The target, an HTH hxlR-type domain-containing protein from Micromonosporaceae, had this sequence: MLQRAHQAIKPKWGREILDILSSEPLRYTDLLVRLGVVAADQPVHSRTFQATLVALTGQGLIEHRTKRVPPDYTLTNSGQRLVVALRHIEAWDQDHLAEQPGKSDSWRT

The starting design, a 69-residue minibinder, had this sequence: MSSKKEEKYQKAKKILKKILDIVLNGNDIEDDEDEDEEESDSSENQAIIEAGIDEFVKLWPEFEALEAA

Predicted complex (target, then binder):
């Protein structure tokens, strides 16, 4: 089967997974449930979820602690620092919605 | 003001957007983790992410100091 997705949804949920794990480590099923709540109307396909967990782990942002019982996922130091950095900008943007600095989202001119 | 403050804000935001692009666009979801090993790409992305976080951590307090002034 061809993998040529039309520019459909790319693998995502990385930002959301980082946020969820910033509160506490979670095992796979609990993390998936929490992500489903965050995703609301969008389906969370388990292959997308698994691939994102693999990617975040390979990037050093989360750790899959397979030696724990049950195994769980937790943020690494880098993952925690990234979440904190993101929250700084997001909090500033929320407090300053009347200004324009972060709203365009368009980079092309 | 706001030219220097705006420049720092935009730079900080650009750093984080670059990191998020790596995090969100690193892979399409087609394979199990058992099958592929692309460690070299993952290590390179990890280094880029950590360098960006380090730079943001230095830049953001400078932005906040300008905002408070």

The site centered on a target helix whose L82, A85, L86, I89 and W92 formed a hydrophobic strip, bordered by the polar S78, R81, H88 and D93. The binder laid two helices along it, joined by a long acidic loop. All structures were modeled, and every statement about binding is a prediction from those models, not a measurement.

Trial 1 combined E50->R and W60->Y in the binder's second helix. E50 had hydrogen-bonded to target S78, while W60 had rested against target H88, I89 and W92. In this variant, predicted binding was far weaker than in the starting design. No reliable pose emerged, so neither swap could be singled out.

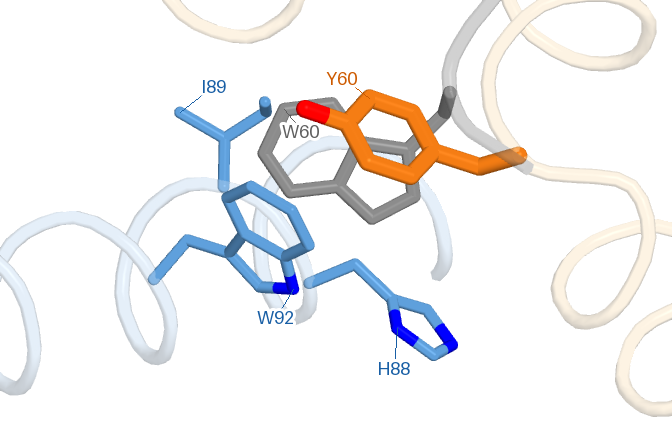
W60->Y beside target H88, I89 and W92, with the old side chain gray, the new one orange and target residues blue. Only one of the repeated predictions is pictured each time, with dashes for its possible hydrogen bonds; the discussion ignores those that don't recur across predictions.

Trial 2 paired E50->L, at the contact with target S78, and F63->I, at a contact with target W92. Given these swaps, the model expected diminished binding. I63 still met target W92, but L50 only grazed target S78. Leucine's side chain cannot hydrogen-bond, which may have contributed to the loss.

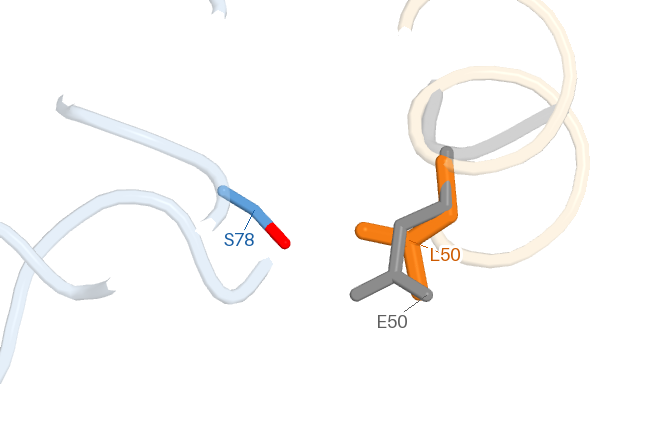
E50->L beside target S78.

Trial 3 made D31->Y at a loop position with no lasting target contact. Compared with the starting design, the binder showed essentially no change in predicted affinity. The tyrosine found no steady partner either, and the swap was not kept.

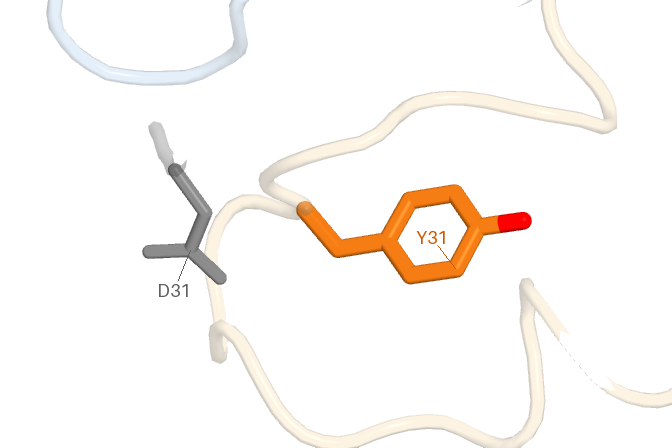
D31->Y, with the old binder laid onto the new pose and no target residue near enough to draw.

Trial 4 introduced N45->D in the second helix, where the asparagine had brushed target Q59. This swap worsened modeled binding. The aspartate held no steady contact, and the binder shifted. So slight a lost contact did not readily explain the result.

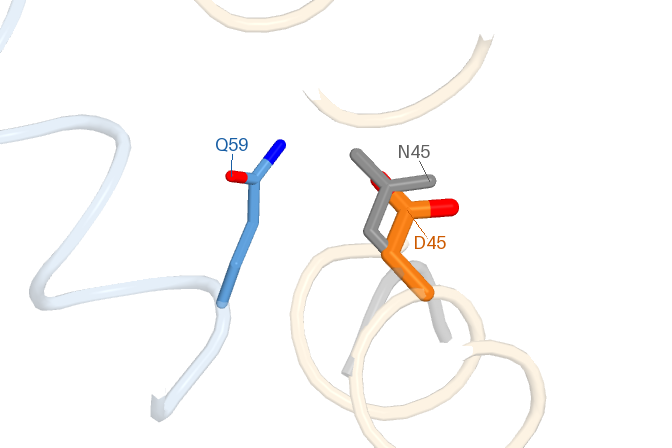
N45->D near target Q59.

Trial 5 made F56->Y and W60->G, changing two aromatic residues that together covered target A85, H88, I89 and W92. The variant's computed hold on the target was much weaker, and it could not be placed with confidence. Glycine removed a large packing surface and tyrosine added a hydroxyl that may have been hard to bury; either could have mattered.

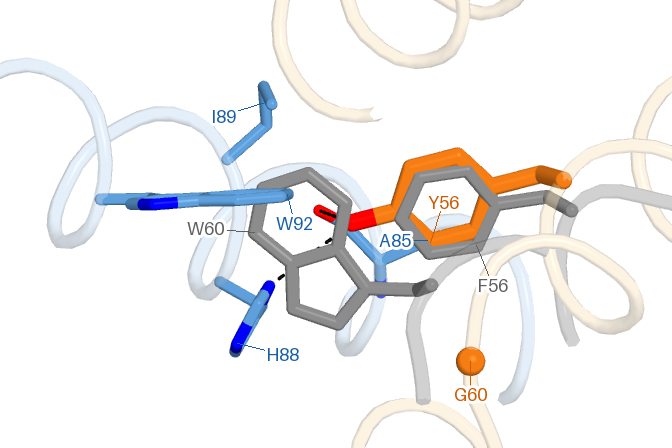
F56->Y and W60->G beside target A85, H88, I89 and W92.

Trial 6 tested V23->Q at the end of the first helix, where valine had lightly touched target G14, L56, Q59 and L61. With this swap, the model anticipated poorer binding. Glutamine packed against target L56 and Q59, but the binder moved and its L20 lost target L86. Accommodating the longer, polar side chain probably cost hydrophobic packing elsewhere.

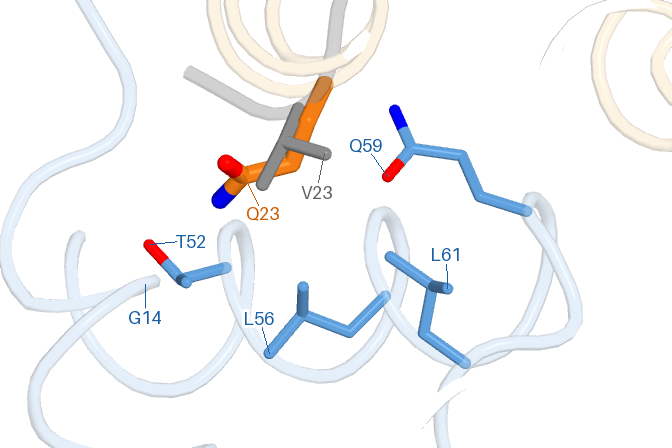
V23->Q among target G14, T52, L56, Q59 and L61.

Trial 7 made K13->R in the first helix. The lysine had lain against target I89, near the like charge of target K103. Relative to the starting design, the binder gained predicted affinity and became the best design so far. R13 kept target I89, reached target W107 and formed a salt bridge with target D93, while binder L20 also met that tryptophan. Arginine's broad, flat charged group likely served both ion pairing and aromatic packing.

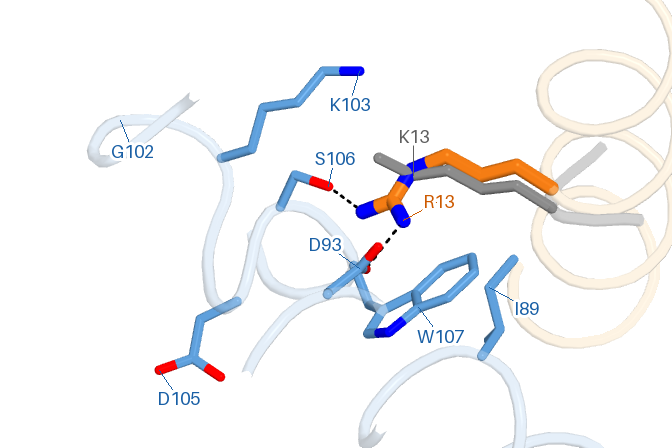
K13->R with target residues including I89, D93, K103 and W107.

Trial 8 added F56->I to the R13 design, replacing a ring that had contacted target A85, H88 and I89. This swap sharply worsened predicted binding, leaving no dependable pose. Since isoleucine is also hydrophobic, the position apparently needed the size or flat shape of phenylalanine.

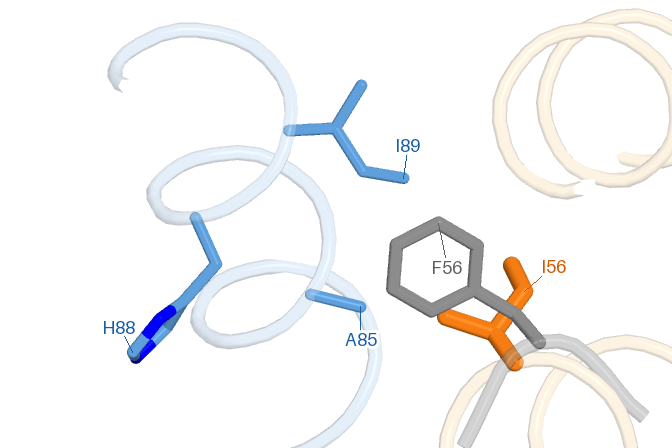
F56->I beside target A85, H88 and I89.

Trial 9 combined E50->L and D54->Y. Both acids had formed salt bridges with target R81, and E50 had also bonded to target S78. Modeled binding was far weaker than in the best design so far. No trustworthy pose remained, but removing both of the arginine's charged partners was a plausible cause.

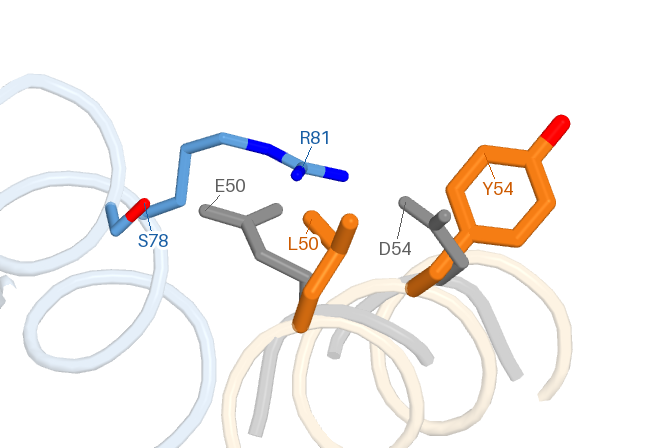
E50->L and D54->Y near target S78 and R81, with the variant laid onto the earlier design's pose.

Trial 10 made L16->F and L24->F. L16 had nestled among target A85, L86, I89 and W107, while L24 had skimmed target P11, K12, G14 and R15. Given this pair, the model expected greatly diminished binding. F16 packed on the hydrophobic strip and F24 around target P11, but the pose shifted. Binder R13 lost target I89 and W107, and binder I19 lost target L82, suggesting that the added bulk displaced the first helix.

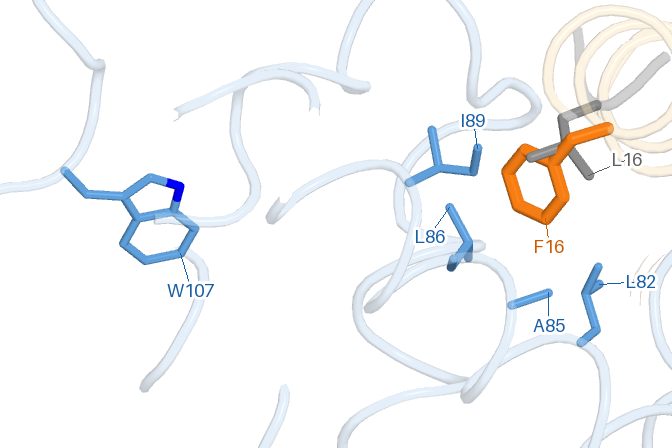
L16->F among target L82, A85, L86, I89 and W107.

Trial 11 changed the same packed leucine by L16->T, alongside I29->W at a loop position without a steady partner. Against the best design so far, the binder showed a large loss of predicted affinity. W29 reached target I9, K10 and P11, but T16 only grazed target A85 and I89, and binder R13 again lost its packing as the pose moved. Threonine was probably too small and polar for the strip, although the tryptophan could also have drawn the binder aside.

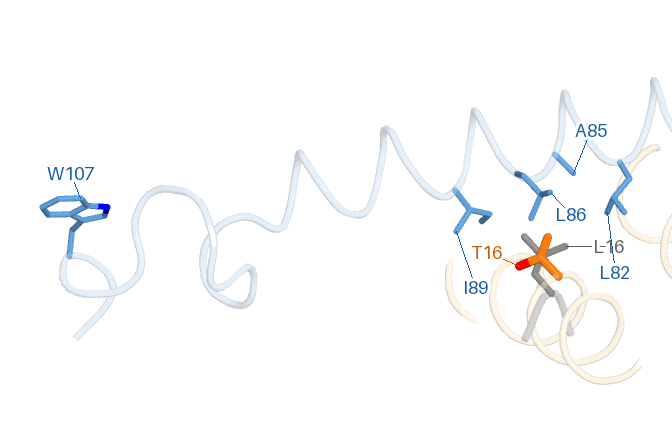
L16->T among target L82, A85, L86, I89 and W107.

Trial 12 made two loop swaps, N25->Q and E35->W. N25 had brushed target K10 and P11, and E35 had no regular contact. The pair left predicted binding about the same and was not kept. Neither new side chain engaged the target steadily.

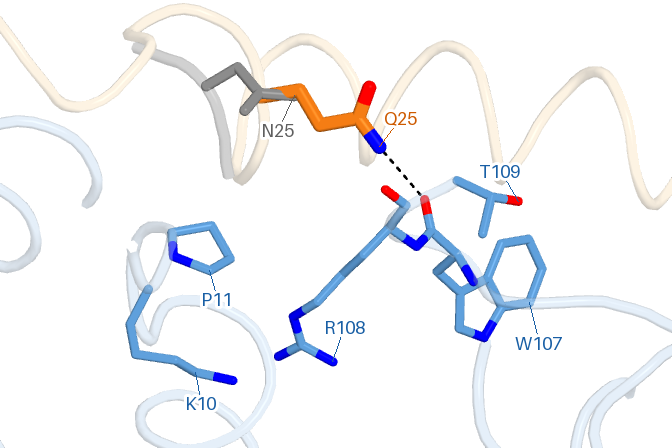
N25->Q near target K10, P11, W107, R108 and T109.

Trial 13 combined L24->V, at the light contact with target P11, K12, G14 and R15, and E35->D, away from the interface. The variant's computed binding was about as strong as before, and it was set aside. V24 grazed only target P11 and D35 stayed free, suggesting that these side chains contributed little.

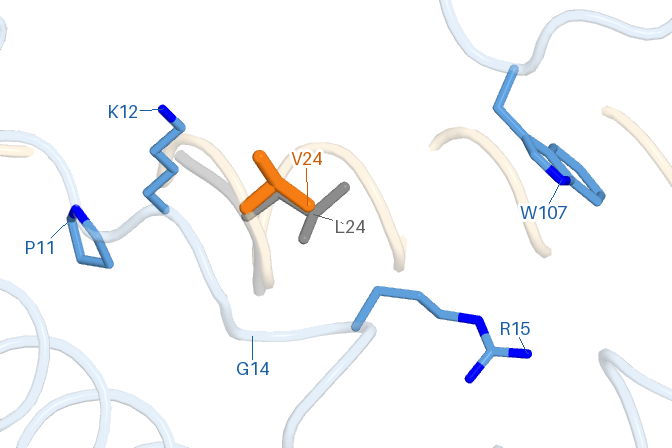
L24->V near target P11, K12, G14, R15 and W107.

Trial 14 made V57->E and E67->A in the second helix. V57 had just reached target R81, and E67 had hydrogen-bonded to target H96. With these swaps, the model expected improved binding, and both were carried forward. E57 formed another salt bridge with target R81, binder I53 gained target S78, and A67 made no steady contact. The new charge pair seemed the likelier cause, though the swaps were not tested separately.

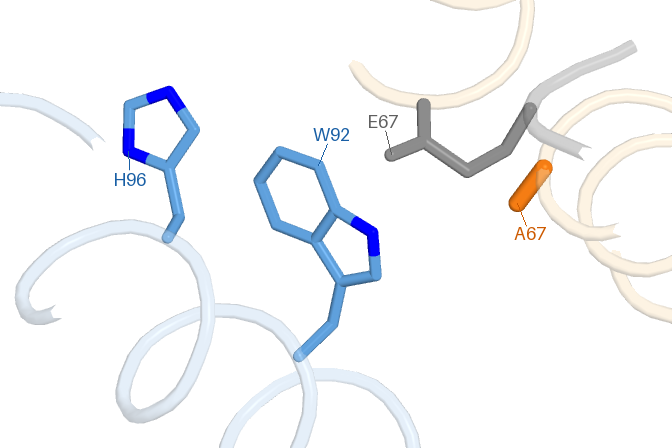
E67->A near target W92 and H96.

Trial 15 paired L24->G with W60->Y. In the updated design, L24 had packed against target K12 and R108, and W60 against target H88, I89 and W92. Compared with that design, the binder suffered a large drop in predicted affinity. In a shifted pose, G24 made backbone hydrogen bonds with target G14 and R15. Y60 hydrogen-bonded to target H88 but no longer covered target I89, and binder R13 lost target W107. The lost packing may have outweighed the new bonds.

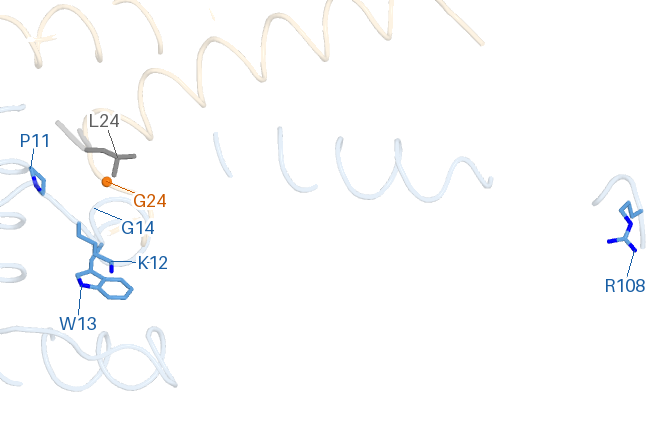
L24->G near target P11, K12, W13, G14 and R108.

Trial 16 repeated L24->G, now with G26->A, where glycine had lightly touched target P11, A55 and Q59. This pair improved predicted binding and gave the new best design so far. The pose shifted, and G24 again bonded to the backbone of target G14 and R15. A26 packed against target W13 and made backbone hydrogen bonds to target K12, E16 and Q42. Binder V23 gained a backbone bond to target G14, while binder I22 lost one to target Q59. Together, the swaps probably let the loop settle closer, which also cast suspicion on W60->Y in the preceding trial.

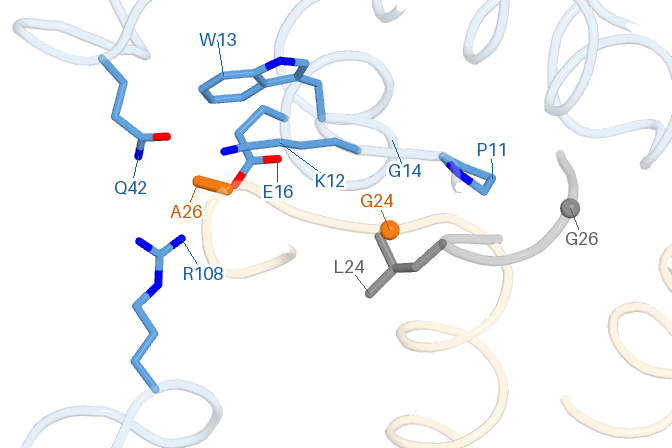
L24->G and G26->A with target residues including K12, W13, G14, E16 and Q42.

Trial 17 combined S42->L with W60->Y. S42 had rested on target G58, and W60 still spanned target H88, I89 and W92. In this variant, modeled binding was far weaker than in the best design so far. L42 contacted target A55, G58 and Q59, but Y60 retained only target H88. The smaller ring again seemed unable to cover the strip, though an effect of the leucine could not be excluded.

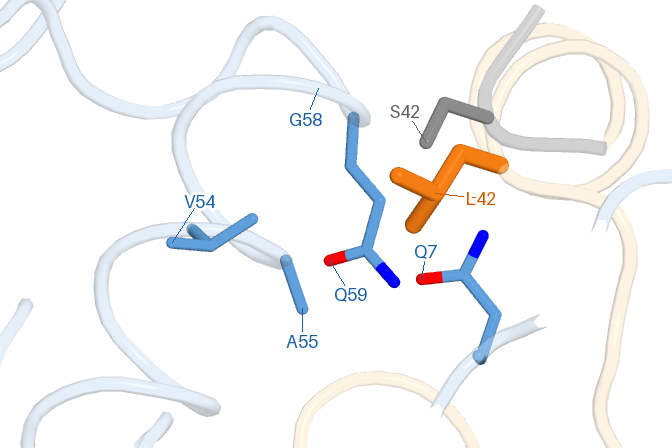
S42->L near target Q7, V54, A55, G58 and Q59.

The best design overall came from trial 16 and carried K13->R, L24->G, G26->A, V57->E and E67->A. It was predicted to bind far better than the starting design, with a confidently modeled interface.

Its sequence was: MSSKKEEKYQKARKILKKILDIVGNANDIEDDEDEDEEESDSSENQAIIEAGIDEFEKLWPEFEALAAA

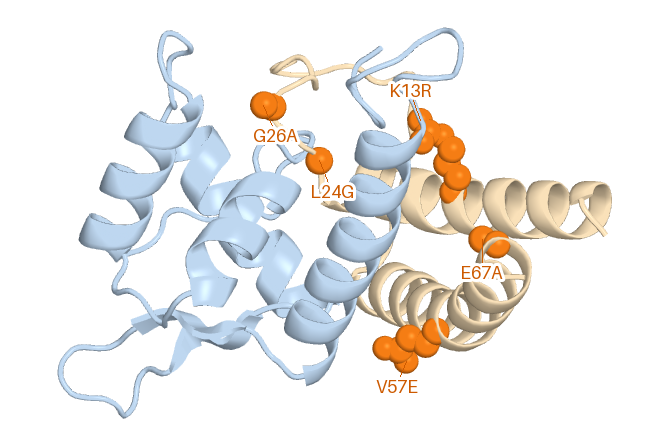
The final complex, with the target pale blue, the binder pale orange and side chains that differ from the start as orange spheres.

The predictions favored a binder that covered the target's hydrophobic strip with closely fitting side chains: leucine at 16, phenylalanine at 56 and tryptophan at 60, although only position 56 was tested alone. Around that core they favored complementary charges, with binder R13 facing target D93 and W107, and acids at binder positions 50, 54 and 57 surrounding target R81. In the binder's loop, G24 with A26 supported backbone hydrogen bonds to the target stretch from K12 to E16, whereas positions 31 and 35 offered little. The predictions argued against resizing the core residues, removing the acids around target R81, or placing glutamine at binder position 23 or aspartate at 45. New contacts did not compensate when packing on the hydrophobic strip was lost.